Engineer: The target is the TOPRIM-domain 5S rRNA maturation endonuclease RnmV from Methanonatronarchaeia.

Target sequence: MNQRDIEKAERIEKLLKRLRNENKIVLVEGKNDRKSLKKLNINNEMVLVSENAEPLSTIAEKISRKHNEAIILTDWDPHGDKLSQQLQQVLERYGVTANDVYRRRLKAMLLKEINDVESLHPFYKNLKQNYSWL

Starting binder: SAREDVENYLYEIDDILEVREDVVEEYAASGGSGAARETFREKMARVLDFLEELFADLRPAIERYEEELRRSGQ

This is the structural model for those sequences.
Amino acid sequence: MNQRDIEKAERIEKLLKRLRNENKIVLVEGKNDRKSLKKLNINNEMVLVSENAEPLSTIAEKISRKHNEAIILTDWDPHGDKLSQQLQQVLERYGVTANDVYRRRLKAMLLKEINDVESLHPFYKNLKQNYSWL
Amino acid sequence: SAREDVENYLYEIDDILEVREDVVEEYAASGGSGAARETFREKMARVLDFLEELFADLRPAIERYEEELRRSGQ
């Protein structure tokens, strides 16, 4: 693993460590995304927005009753990009701050490699195994 | 804070420019086969679309940071 890959792995780990320490609700697409995040020790309250029968506006309204900020962590393929924009709009309508910083940072670092949250744990595990030999 | 927003966008731009370099190198290493060309086109389109979004968001973020500094007397 070259120096650039080591530095990227360190940036990802720092970002995940910060996410683990947030006490904020996280919006993901489905149960496999939640499973991937739980394997990364991210145990925030999560909403599965694509496996929910309710409209996005109803999901956002329910979040607003208990939360003033929500972390959007949808996939960063074209569908996930659109869903993120839709979630930002409905959350803001109900006065919930839409935090997409983690999603944007992961997309910026990983767009070449993976496009989804489900793949994050296997990708990170493989990356970490590789640099632990150095 | 407005400063943190600007810093995040700049980090994201730096990261995606690194990805752009990797995508170009992958294509060059492939010898330009038809399958590699399609992969290159898809990945590069994704990179360019994201850069456009980041620059579009960076401009207003800089303006908010400048306003914050002006209000604070800095």
């Amino acid at each position: 693993m070259n120096q650039r890959d080591i530095e990227k792995a360190e940036r990802i780990e720092k970002l995940l460590k910060r996410l683990r320490n947030e006490n904020k609700i996280v919006l993901v697409e489905g149960k496999n995304d939640r499973k991937s995040l739980k394997k990364l020790n991210i145990n925030n309250e999560m909403v599965l927005v694509s496996e929910n029968a309710e409209p996005l506006s109803t999901i956002a309204e329910k979040i607003s009753r208990k939360h003033n900020e929500a972390i959007i962590l949808t996939d960063w393929d074209p569908h996930g990009d659109k869903l993120s924009q839709q979630l930002q709009q409905v959350l803001e309508r109900y006065g919930v701050t839409a935090n997409d910083v983690y999603r944007r940072r992961l997309k910026a670092m990983l767009l070449k490699e993976i496009n989804d949250v489900e793949s994050l744990h296997p990708f990170y595990k493989n990356l970490k195994q590789n640099y632990s030999w150095l | 804070s407005a400063r943190e927003d600007v810093e995040n966008y700049l980090y994201e731009i730096d990261d995606i420019l690194e990805v752009r370099e990797d995508v170009v190198e992958e294509y060059a290493a492939s010898g330009g086969s038809g399958a590699a060309r399609e992969t290159f086109r898809e990945k590069m389109a994704r990179v360019l679309d994201f850069l456009e979004e980041l620059f579009a968001d960076l401009r207003p973020a800089i303006e908010r940071y400048e306003e914050e500094l002006r209000r604070s007397g800095q």

Analyst: All structures and binding outcomes here are computed, not measured.

Engineer: The first trial is F50R. On the binder's second helix, F50 lies against target K107 and A108. What happens?

Analyst: The calculation strongly disfavors it and finds no reliable binding pose. Arginine probably suffers from bringing positive charge to an already basic patch.

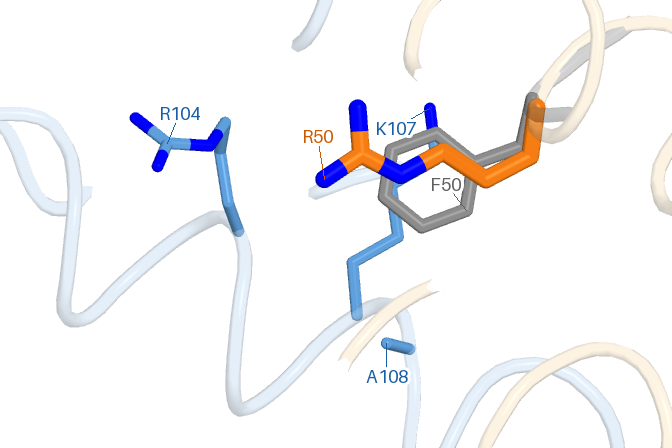
F50R near target R104, K107 and A108, overlaid on the earlier pose, with the old side chain gray, the new one orange and target residues blue. Only one of the repeated predictions is pictured each time, with dashes for its possible hydrogen bonds; a bond that most other predictions lack is treated as absent in the text.

Engineer: What about E18R+F50Y? The binder's E18, on the first helix, touches target R4 and forms a salt bridge with R11.

Analyst: The pair is heavily disfavored, with no dependable pose. Reversing a charge beside two arginines could cause repulsion, but this trial cannot separate the substitutions.

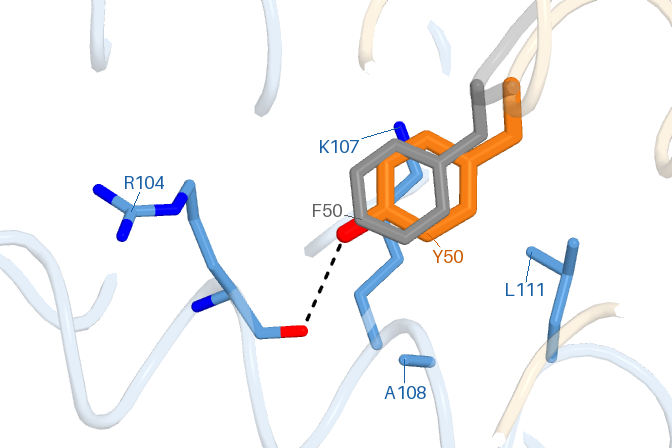
F50Y with target R104, K107, A108 and L111.

Engineer: Next is E12I. This first-helix glutamate rests against target R104, R105 and A108, pairing with R104's charge.

Analyst: It is disfavored. Isoleucine touches the same residues but cannot make the salt bridge. The binder's D57 pairs with R104 instead, apparently without making up the loss.

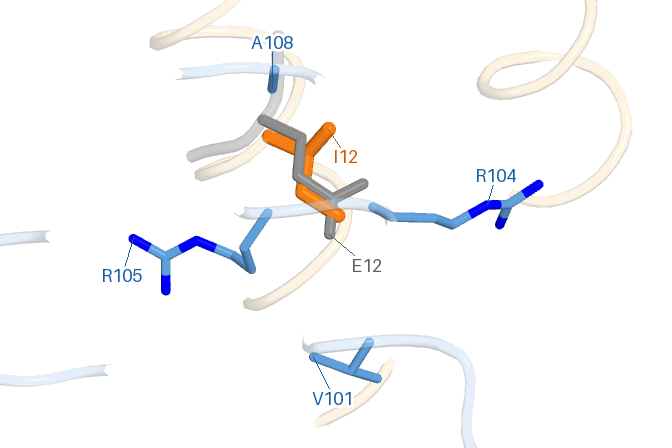
E12I with target V101, R104, R105 and A108.

Engineer: And V19T, farther along that helix, where valine contacts target K112?

Analyst: The calculation strongly favors it, making it the best design so far. Threonine touches target L111 and K112 and hydrogen-bonds to the backbone of A108. It is close to valine in size, so the added hydroxyl likely provides an anchor without crowding. The binder's D15 and D22 also gain salt bridges to target R105 and K8, respectively.

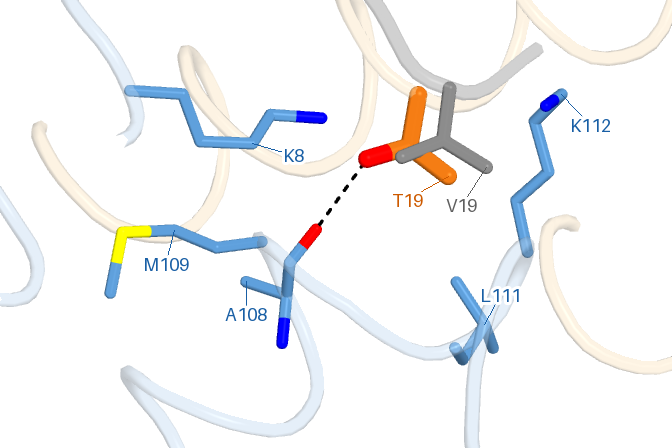
V19T with target K8, A108, M109, L111 and K112.

Engineer: With T19 carried forward, what does V47W do? This second-helix valine only grazes target L111.

Analyst: It is sharply disfavored, and no convincing pose emerges. There may be too little room for tryptophan's double ring.

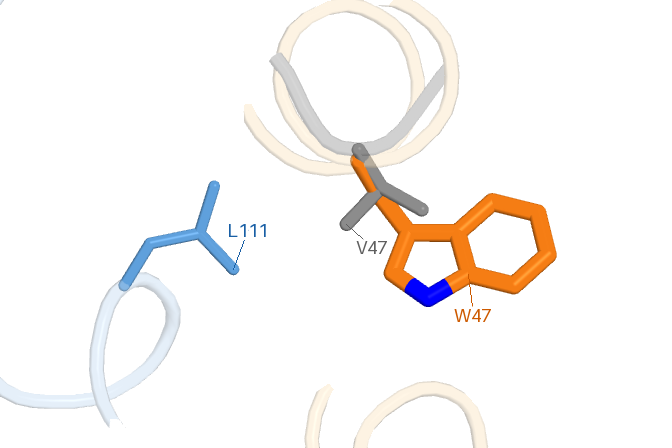
V47W near target L111, overlaid on the earlier pose.

Engineer: How about F50Y alone? F50 now sits against target R104, K107 and A108.

Analyst: The calculation disfavors it by a wide margin. Tyrosine keeps contact with K107 and A108 and even hydrogen-bonds to R104's backbone, so the contacts don't explain the result. Partly burying a hydroxyl may cost more than that bond returns.

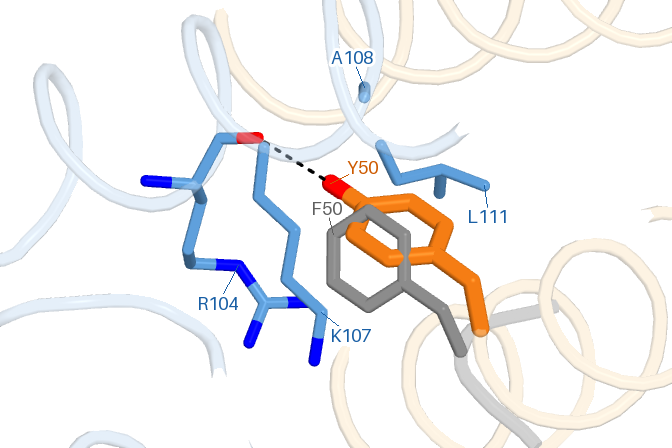
F50Y with target R104, K107, A108 and L111.

Engineer: And F50Y+E53T? The binder's E53, also on the second helix, just brushes target K107.

Analyst: This is strongly disfavored and yields no trustworthy pose. F50Y is costly alone, so the result says little about E53T.

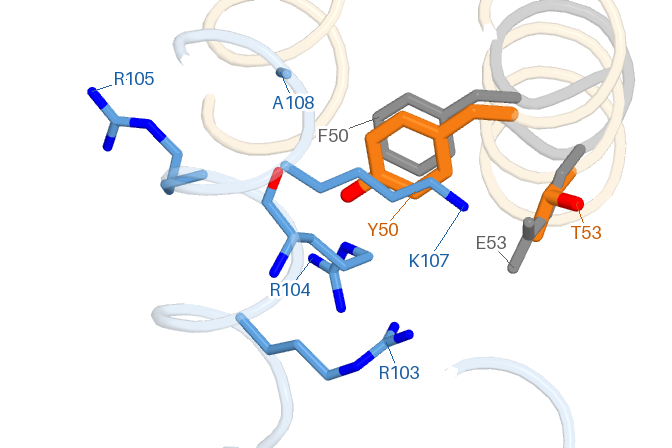
F50Y+E53T near target R103, R104, R105, K107 and A108, overlaid on the earlier pose.

Engineer: Next comes Y9N+D15T, on the first helix. Y9 leans on target R104, while D15 forms salt bridges with target R11 and R105 and contacts A108 and M109.

Analyst: The pair is heavily disfavored. The binder shifts, N9 makes no lasting contact, and T15 only skims A108 and M109. The binder's E18 also loses its bridge to target R11. Either substitution could be responsible.

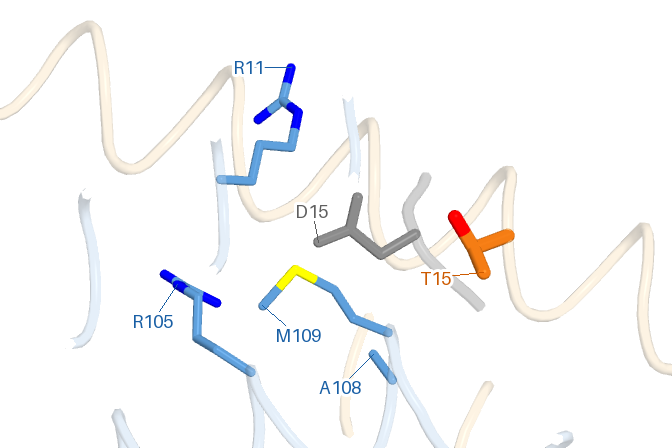
D15T with target R11, R105, A108 and M109.

Engineer: What of N8D? This first-helix asparagine touches target V101.

Analyst: The calculation disfavors it. Aspartate still touches V101, and the binder's E18 gains a salt bridge to target R4, so the contacts offer no clear reason. Adding an acid does not automatically help against a basic surface.

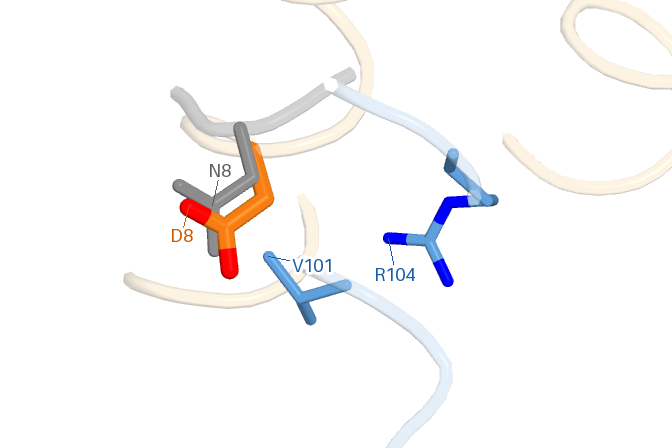
N8D with target V101 and R104.

Engineer: How does F50R fare with T19 present, replacing the ring that meets target R104, K107 and A108?

Analyst: It is again strongly disfavored, without a reliable pose. The added anchor apparently cannot offset losing the ring and putting a positive charge there.

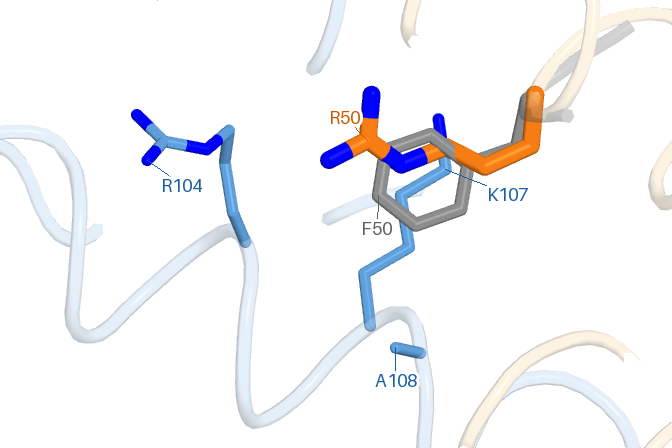
F50R near target R104, K107 and A108, overlaid on the earlier pose.

Engineer: Now D15T alone, replacing the aspartate that bridges to target R11 and R105. What is the outcome?

Analyst: It is favored by the calculation and joins V19T in the best design so far. Threonine gives up both bridges but stays against target A108 and M109, while the binder's N8 gains a hydrogen bond to R105 and its Y11 settles against that arginine. A small neutral group may suit the nonpolar A108 and M109 better than a charge. This also points to Y9N as the problem in the earlier pair, at least in that combination.

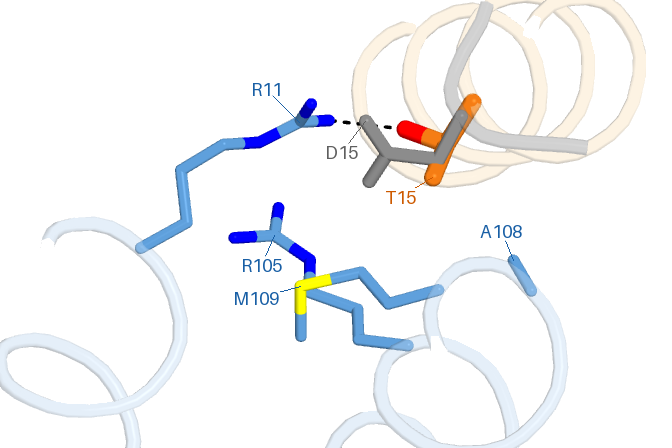
D15T with target R11, R105, A108 and M109.

Engineer: From there, what about Y9K+T15W? Y9 contacts target R104, and T15 rests on A108 and M109.

Analyst: The calculation heavily disfavors the pair and gives no credible pose. Lysine could repel R104, and tryptophan could overfill the space, but their effects cannot be told apart.

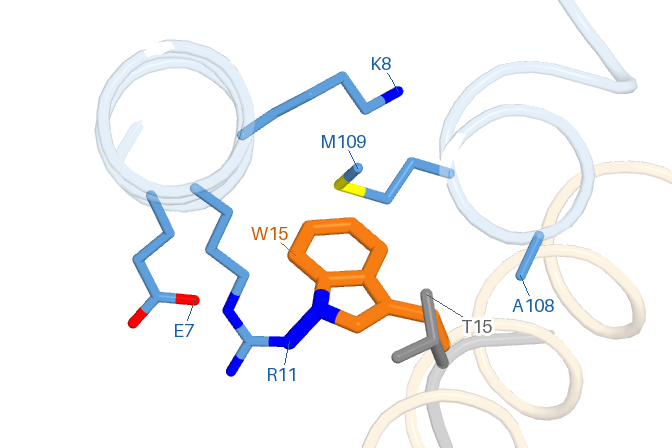
T15W with target E7, K8, R11, A108 and M109.

Engineer: And I16A+E52A? On the first helix, I16 packs against target A108 and L111. On the second, E52 has no consistent target contact.

Analyst: The pair is favored, and both enter the best design so far. A16 only grazes A108 and A52 stays clear of the target, but the binder's V47 now packs against L111. A smaller residue at 16 may let the helices seat better, and alanine suits helices generally, though neither substitution can be credited alone.

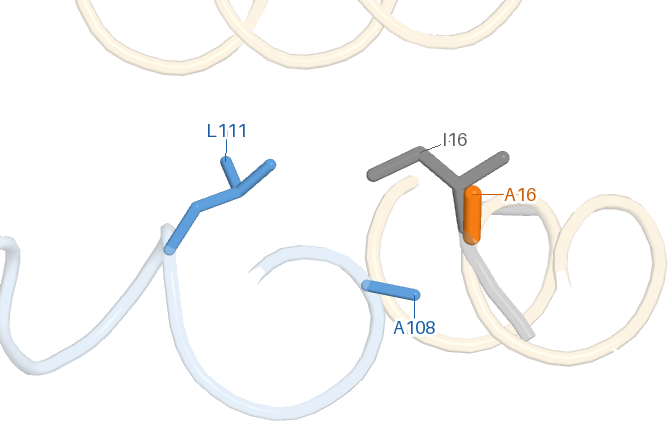
I16A with target A108 and L111.

Engineer: Next is R46V. This second-helix arginine now only lightly touches target W76, L111 and N115.

Analyst: It is strongly disfavored. Valine packs against L111, but the binder's E26 and K43 lose their packing on target K112, and K43 loses its hydrogen bond to that residue's backbone. R46 may help position this part of the interface despite its faint direct contacts.

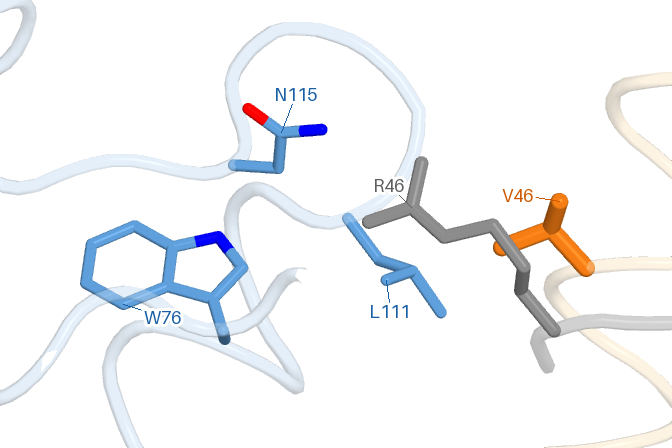
R46V with target W76, L111 and N115.

Engineer: What about F50L? The ring now contacts target R104, K107, A108 and L111.

Analyst: The calculation sharply disfavors it, and no dependable pose remains. Leucine is nonpolar too, so that property seems insufficient. With arginine and tyrosine also disfavored, the site appears to need a flat ring without a polar tip.

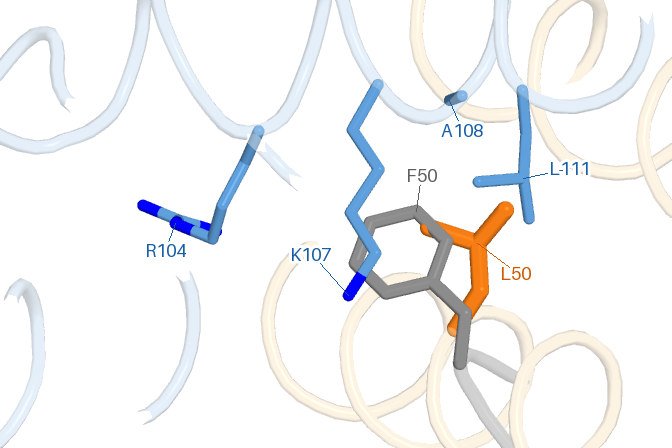
F50L with target R104, K107, A108 and L111.

Engineer: And E53Q? The binder's E53 now lies near target D81, another negative charge.

Analyst: The calculation is essentially indifferent, so E53 stays. Glutamine removes the like-charge pairing and just brushes target Q85, suggesting that any repulsion there matters little.

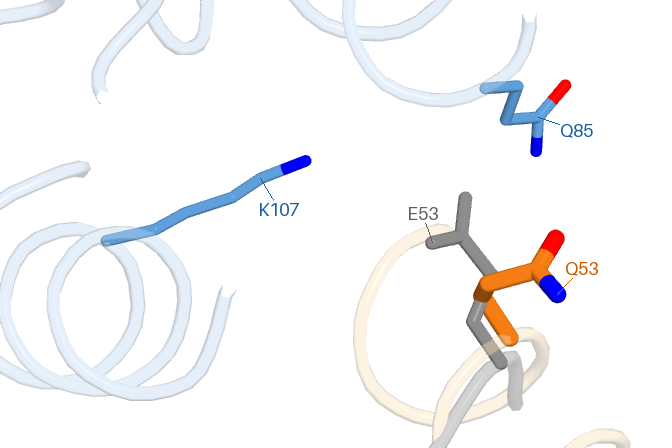
E53Q with target Q85 and K107.

Engineer: Which design is best overall?

Analyst: It carries D15T+I16A+V19T+E52A and is strongly favored over the start, with a confidently predicted interface.

Final binder: SAREDVENYLYEIDTALETREDVVEEYAASGGSGAARETFREKMARVLDFLAELFADLRPAIERYEEELRRSGQ

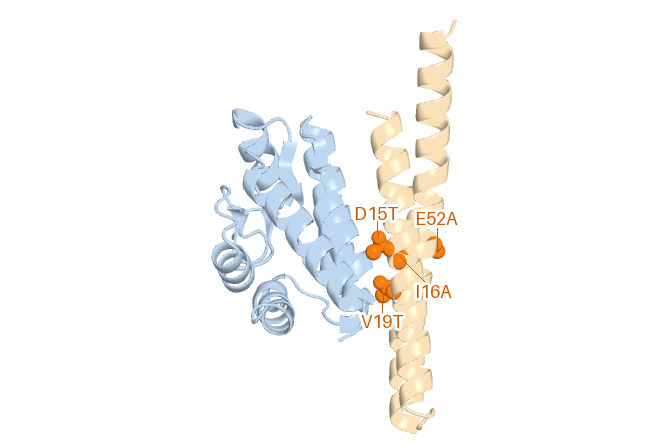
The final complex, with the target pale blue, the binder pale orange and side chains that differ from the start as orange spheres.

Engineer: What does this target want from a binder?

Analyst: The predictions favor close packing along the target helix from R104 to K112, surrounded by well-placed charges. On the binder, they favor phenylalanine at 50, threonine at 19 to reach the backbone of target A108, and a small neutral threonine at 15. Alanine at 16, seen only together with A52, accompanies closer contact between V47 and target L111.

They also favor keeping the binder's E12 paired with target R104 and retaining N8, R46 and probably Y9. In the final model, binder E18 pairs with target R11, E21 and D22 with R4, and E26 with K112, though none of these is varied alone.

The calculation argues against arginine, tyrosine or leucine at 50, tryptophan at 47, aspartate at 8, and trading E12 or R46 for a branched nonpolar residue. Positive charges at 9 or 18 and bulk at 15 are suspect, but appear only in pairs.